The target is an archaeal protein containing an iclR-type helix-turn-helix domain. The site, addressed here by a nanobody, is mostly helical, with acidic side chains beside a hydrophobic stretch of the C-terminal helix.

Target: MQKKWGTFCEIFGATPRNRALEFFLEMRGLDYTIGDIAKETGMNRATTYNTMEELIREEFIKPTRKVSGGQLYTLNLEKKEVKKLVEVFNKVLNKIVKNYK

Starting nanobody: EVQLVESGGGLVQAGGFLRLSCELRGSSKIFRLTAWFRQAPGKEREFVAGMLANGFTLEFVKGRFTISRDNAKSTVYLQMSSLKPEDTAIYFCARALYVSLSLGPERFDYWGRGTQVTVSS

Folding the sequences together gives this model.
């Protein structure tokens, strides 16, 4: 069975929250609809909505623009906690490369 | 149909430079990681450098090889400098749908045919 998550979730657990955060970390600087997020994380739509609602309330995720397909969302890089999360994510990736072999 | 096409390989003297190119053709798939691998004769295929969709780079051959991209051309590059005979290998472009804790070749979903780089002393 192919995994629907990667490095961040392998370390911190593949909870709905972490699967959504990992997607946004890997796709940092881009925006997506909730439907896109559900598709790319493999979570059902109800779980995705609930997870995004929590992340938006915490200001980890913010709305960007509205298109005919719905509201788009992105990682809130202005929040200090999100900046630290990005730093951790990047360090984890670098450690994987350093430990390769 | 996903197609990865490498170019830019060849014969070069030690201390020289090359730029390899990898063009993605015929796909709308979201690839979260693009990477260069190399395989020297009698050796296993090894990770050289990678780039996430967000632009974050992962470099194994520090200070000599740099990965970059041109999204308008759907092309990823490997700039190789200060080349050594030990860099002689077939260089492969690969793309993965998901980023894994393992950077082994088995974690990559699509591969190019490779381009030969030969560094003479």
């Amino acid at each position: 069975m192919q995994k629907k998550w990667g490095t961040f979730c392998e370390i911190f657990g593949a909870t709905p929250r972490n699967r959504a955060l990992e997607f946004f970390l890997e796709m940092r600087g881009l925006d997506y609809t909730i439907g896109d997020i559900a598709k790319e994380t493999g979570m059902n739509r109800a779980t995705t909505y609930n997870t995004m609602e929590e992340l938006i309330r915490e200001e980890f995720i913010k709305p960007t623009r509205k298109v005919s397909g719905g509201q788009l969302y992105t990682l809130n890089l202005e929040k200090k906690e999100v900046k630290k999360l990005v730093e951790v994510f990047n360090k984890v990736l670098n450690k994987i490369v350093k430990n390769y072999k | 149909e996903v197609q990865l096409v490498e170019s830019g390989g060849g014969l070069v003297q030690a201390g020289g430079f090359l730029r390899l190119s990898c063009e993605l053709r015929g796909s709308s798939k979201i690839f979260r990681l693009t990477a260069w691998f190399r395989q020297a004769p009698g050796k296993e295929r090894e990770f050289v450098a990678g780039m996430l969709a967000n632009g974050f780079t992962l470099e194994f051959v520090k200070g000599r090889f740099t990965i970059s991209r041109d999204n308008a051309k759907s092309t990823v590059y490997l700039q190789m400098s200060s080349l050594k005979p030990e860099d002689t290998a077939i260089y492969f472009c690969a793309r993965a749908l998901y980023v894994s804790l393992s950077l082994g070749p088995e974690r990559f979903d699509y591969w190019g045919r490779g381009t030969q780089v030969t560094v003479s002393s």

All structures and binding effects described here come from computation, not measurement. Residues are numbered sequentially along each chain, without an antibody numbering scheme.

## Position 52

Binder Leu52, in CDR2, rests against target Phe89 and Leu93. What does the aromatic ring of L52F do here?

Predicted binding is essentially unchanged, and the starting design remains the running best. Phe52 keeps Leu93 but loses Phe89, and binder Asn54 loses a hydrogen bond to the target's Glu26 backbone. The extra bulk seems tolerated but unrewarded.

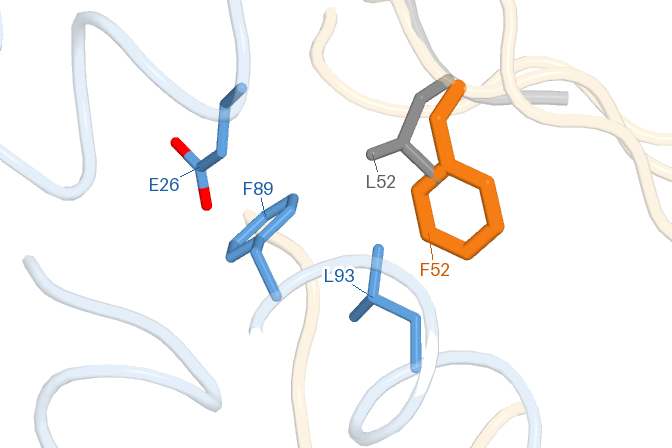
L52F with target Glu26, Phe89 and Leu93, showing the old side chain in gray, the new one in orange and target residues in blue. Here and below, any dashes link polar atoms that lie close in one sampled model; the text counts only contacts that most of the models share.

## Position 105

In CDR3, binder Pro105 only grazes target Tyr100. How does P105E fare?

It ranks better and becomes the running best. Glu105 has no lasting partner, but binder Ile30 now meets target Tyr32, and framework Glu46 meets target Lys101. The benefit may be indirect, perhaps through the loop's shape.

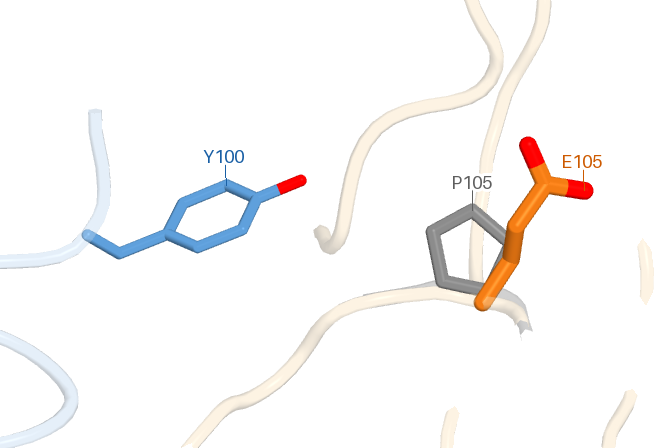
P105E beside target Tyr100.

## Position 32

Binder Arg32, in CDR1, lies against target Phe23, forms a salt bridge with Glu26 and hydrogen-bonds to the Glu40 backbone. What follows from R32H?

Predicted binding is sharply reduced, and no reliable pose emerges. Histidine is shorter and mostly neutral, so it probably cannot supply arginine's reach or charge.

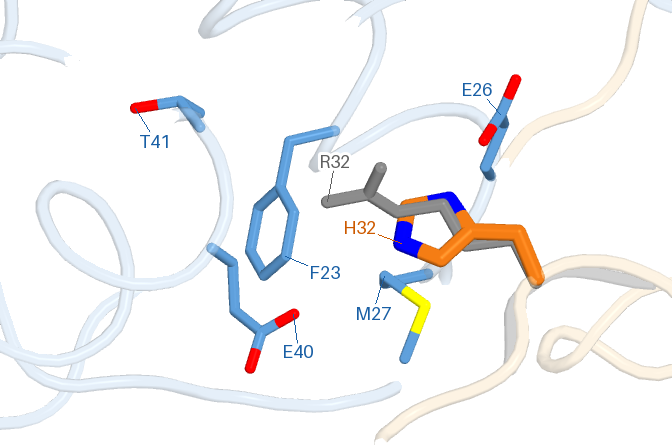
R32H with target Phe23, Glu26 and Glu40.

## Position 102

Binder Ser102, in CDR3, just brushes target Ile96. What is the effect of S102N?

The candidate ranks worse and is set aside. Asn102 touches Ile96 just as faintly, so the contacts leave the decline unexplained.

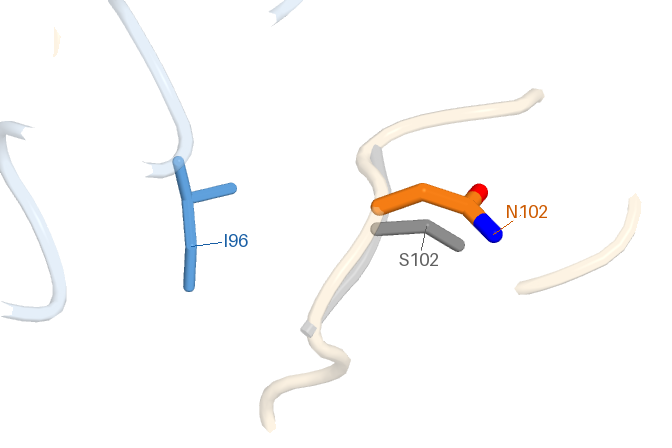
S102N beside target Ile96.

## Position 58

Binder Leu58, in CDR2, sits on Leu93 and Val97 of the target's C-terminal helix. How does this surface respond to L58F?

The change is predicted to destabilize the complex severely, leaving no dependable pose. Both side chains are hydrophobic, so leucine's particular shape may matter.

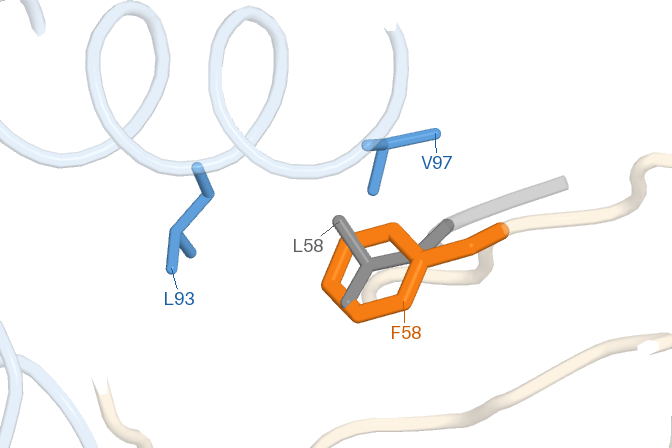
L58F with target Leu93 and Val97.

## Positions 30, 58 and 103

Binder Ile30 contacts target Met27, Tyr32 and Glu40; Leu58 contacts Leu93 and Val97; and Leu103 contacts Ile96, Val97 and Tyr100. What comes of I30S/L58W/L103Y?

Predicted binding is weaker, and the set is dropped. Ser30 hydrogen-bonds to target Glu40, Trp58 retains only Val97, and Tyr103 lies against Asn99 and Tyr100. Some contacts appear elsewhere, but the framework loses its salt bridge to target Lys101 and its hydrogen bond to Tyr100. No single change can be blamed. A pose survives with tryptophan at 58, so bulk alone is unlikely to explain L58F.

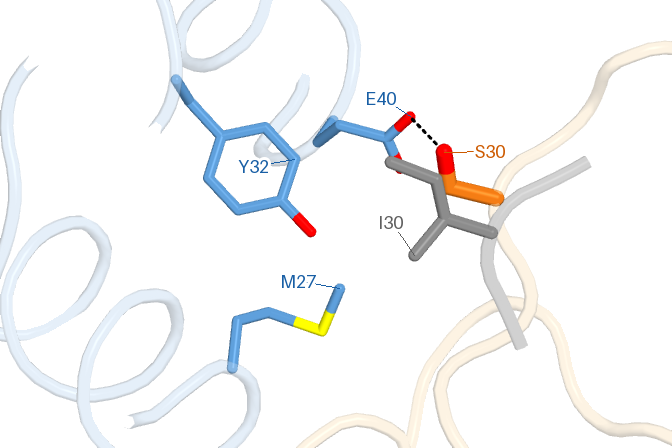
I30S with target Met27, Tyr32 and Glu40.

## Position 103

Binder Leu103, in CDR3, nestles against target Ile96, Val97 and Tyr100. Where does L103K rank?

It ranks worse than the running best. Lys103 finds no stable partner, and the same framework links to target Tyr100 and Lys101 disappear, though binder Ser100 gains a hydrogen bond to target Glu10. A charged tip probably suits this hydrophobic patch poorly.

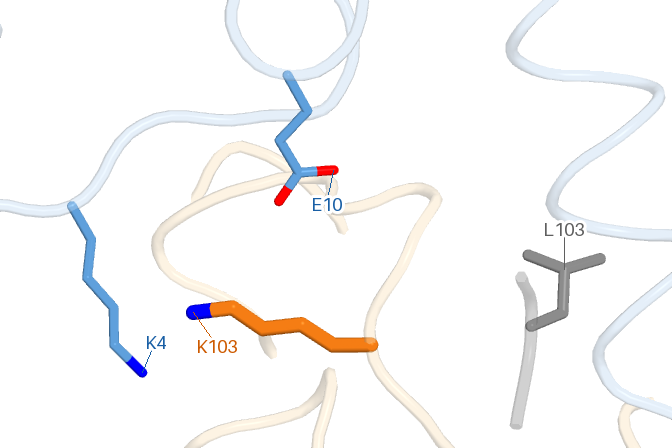
L103K with target Lys4 and Glu10, the old binder laid onto the new pose.

## Position 99

Binder Val99, in CDR3, hydrogen-bonds through its backbone to target Thr7 and leans on Glu26. What happens with V99K, a positive charge near that acid?

Predicted binding is far weaker, with no trustworthy pose. Compact, branched valine may hold the backbone against Thr7 in a space that cannot accommodate lysine.

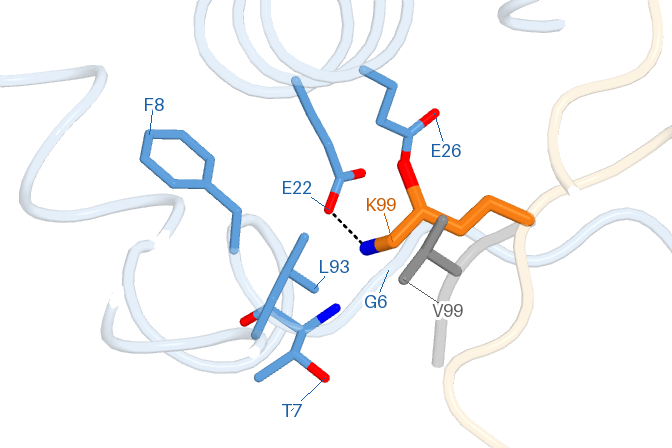
V99K with target Thr7, Glu22 and Glu26.

## Positions 98, 101 and 107

Within CDR3, binder Tyr98 touches target Lys4 and Trp5, Leu101 touches Thr7 and Glu10, and Arg107 has no consistent partner. What does Y98R/L101M/R107N bring?

Predicted binding is improved, and all three changes join the running best. Arg98 hydrogen-bonds to the target's Lys4 backbone, Met101 keeps leucine's partners and adds Val92, and Asn107 remains unpaired. The new hydrogen bond or methionine's flexible reach could help, but neither is tested alone.

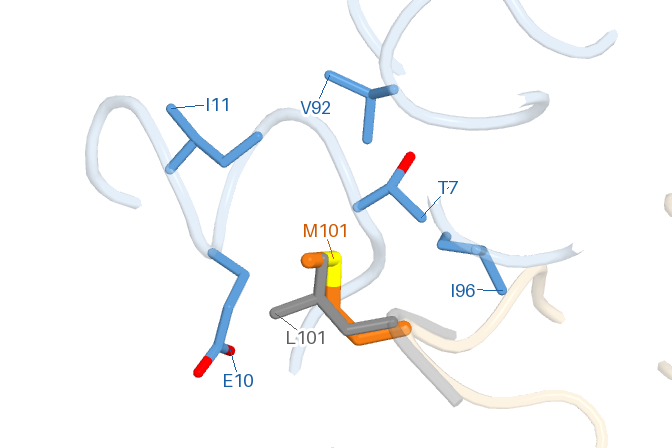
L101M with target Thr7, Glu10, Ile11, Val92 and Ile96.

## Position 53

Binder Ala53, in CDR2, sets its methyl group against target Met27. What does the much larger side chain of A53Y do?

The candidate ranks far worse, and its placement on the target is uncertain. There is probably too little room for a ring.

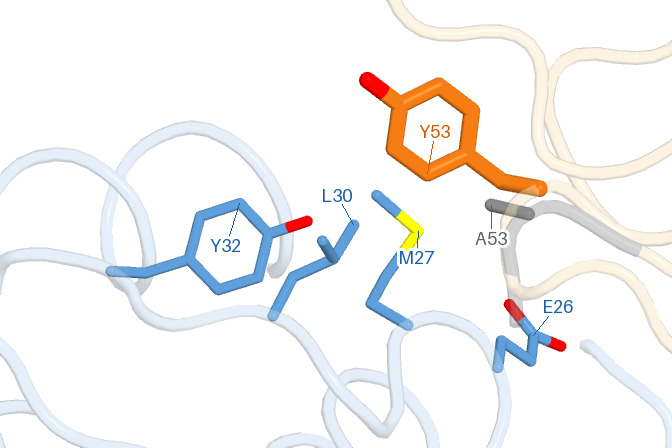
A53Y with target Glu26, Met27, Leu30 and Tyr32.

## Positions 32, 58 and 101

Binder Arg32 now forms salt bridges with target Glu26 and Glu40, Leu58 covers Leu93 and Val97, and Met101 reaches Thr7, Glu10 and Val92. How does R32Y/L58I/M101A compare?

Predicted binding is greatly reduced, and no convincing pose remains. Losing arginine's charge is a plausible cause, given R32H, but the altered hydrophobic side chains may also contribute.

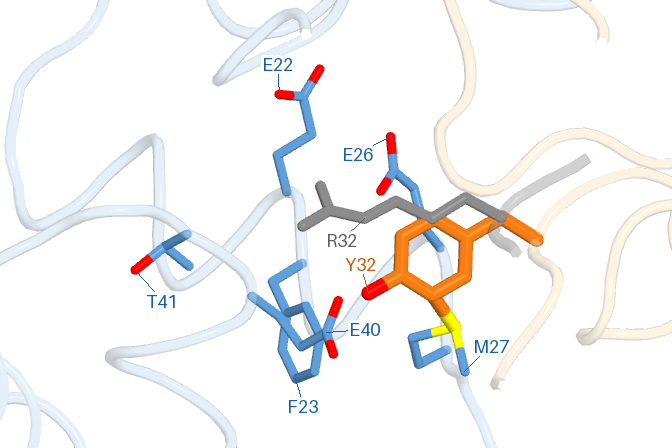
R32Y with target Phe23, Glu26 and Glu40.

## Position 100

Binder Ser100, in CDR3, makes only glancing contact with target Thr7 and Ile96. What follows when S100G removes its side chain?

The change is predicted to destabilize the complex and is not kept. Yet Gly100 and binder Val99 both gain backbone hydrogen bonds to target Thr7. Glycine's flexibility may cost more than those bonds return.

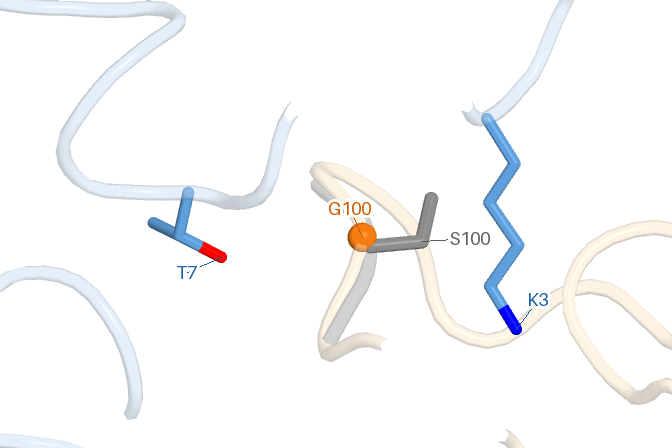
S100G with target Lys3 and Thr7.

## Position 53 again

Binder Ala53 still abuts target Met27. What about a modest enlargement, A53V?

This ranks worse, though less drastically than tyrosine. Val53 keeps the Met27 contact, which binder Arg32 gains and binder Asn54 loses. Both results suggest a tight space best filled by alanine.

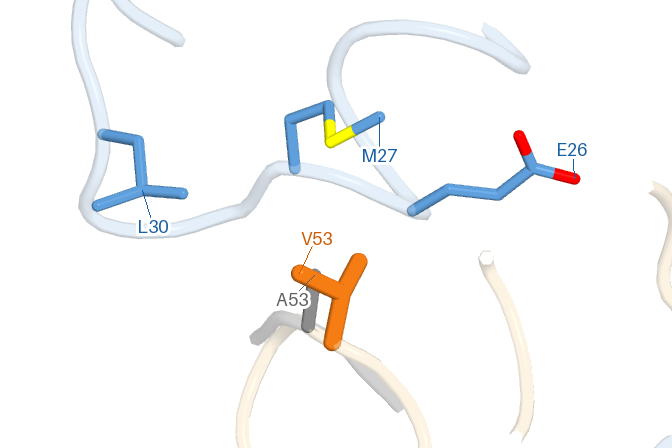
A53V with target Glu26, Met27 and Leu30.

## Position 57

Binder Thr57, in CDR2, has no persistent contact with the target. What does T57P do?

Predicted binding is stronger, making this the running best. Pro57 is also out of contact, but neighbouring Phe56 gains a contact with target Asn94. Proline restricts the backbone and may hold its neighbours in a favorable arrangement.

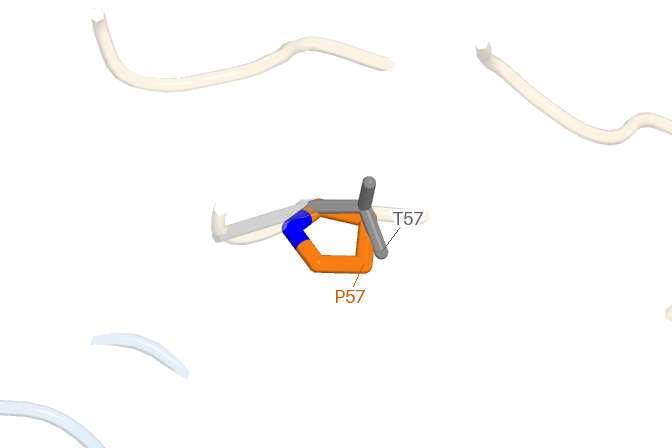
T57P, with no target residue close enough to be drawn.

## Position 32 again

Binder Arg32 pairs with target Glu26 and Glu40 and lies against Phe23. What results from reversing its charge with R32E?

The candidate ranks far worse, without a credible pose. Glutamate would likely repel both acids, and every replacement tried here is consistent with a need for a long, positive side chain.

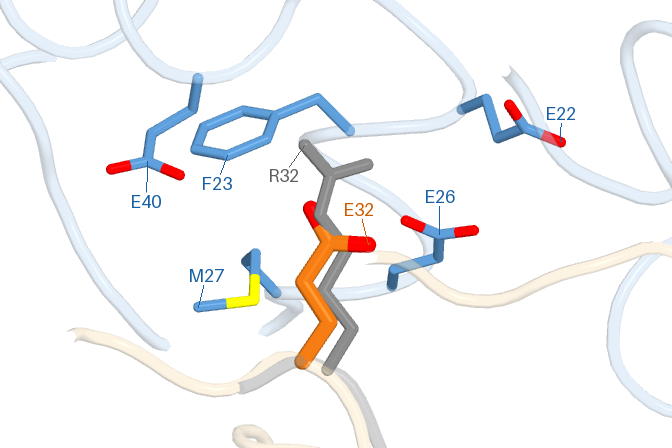
R32E with target Glu22, Phe23, Glu26 and Glu40.

## Position 56

Binder Phe56, in CDR2, spreads across target Asn90, Leu93 and Asn94. How does F56L fare?

Predicted binding is reduced, so phenylalanine stays. Leu56 loses Asn94, and binder Asn54 loses a hydrogen bond to the target's Glu26 backbone. The broad ring probably covers this helix face better.

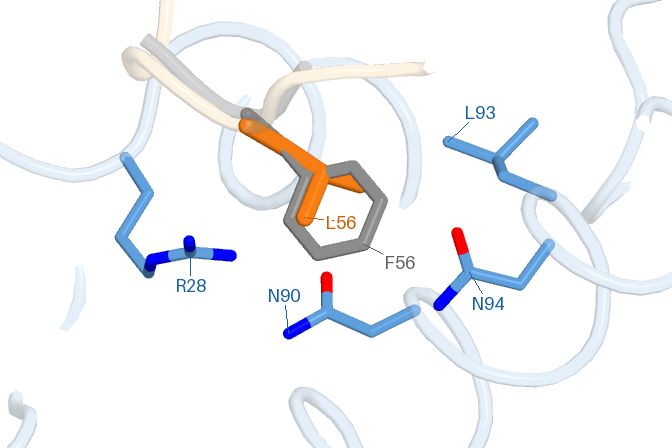
F56L with target Asn90, Leu93 and Asn94.

## What this target wants

The overall best design carries T57P/Y98R/L101M/P105E/R107N. It ranks far better than the start, and its predicted interface is moderately confident.

Final nanobody: EVQLVESGGGLVQAGGFLRLSCELRGSSKIFRLTAWFRQAPGKEREFVAGMLANGFPLEFVKGRFTISRDNAKSTVYLQMSSLKPEDTAIYFCARALRVSMSLGEENFDYWGRGTQVTVSS

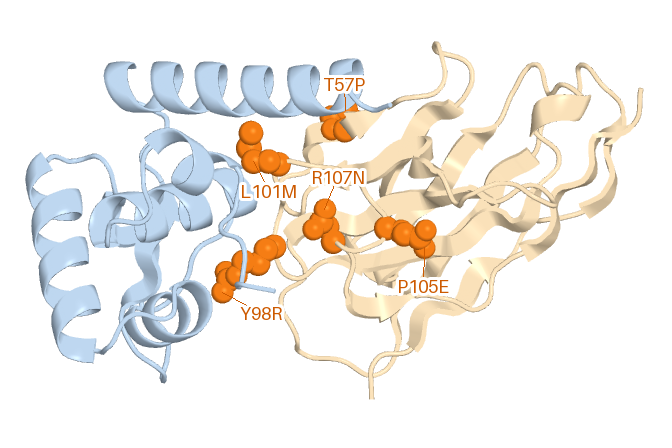
The final complex, with the target pale blue, the binder pale orange and the side chains that differ from the start as orange spheres.

The predictions favor arginine at binder position 32, facing target Glu26 and Glu40, and small alanine at 53 against Met27. Binder Asn54 hydrogen-bonds to the nearby target backbone, though it is never varied.

Along the target's C-terminal helix, they favor hydrophobic cover: leucine at binder 58 and 103, the ring of Phe56, and leucine or phenylalanine at 52. Framework Phe47 and Glu46 engage target Tyr100 and Lys101.

Near target Thr7, the preferred CDR3 keeps compact Val99 with its backbone hydrogen bond, and serines at 100 and 102. Arg98, Met101 and Asn107 are supported only as a group, and Arg98 ends up near the like charge of target Lys3. Pro57 and Glu105 show that positions without direct contact can also improve predicted binding.

The predictions argue against removing the positive charge at binder 32, enlarging 53, putting phenylalanine at 58, shrinking 56, or placing lysine at 99 or 103.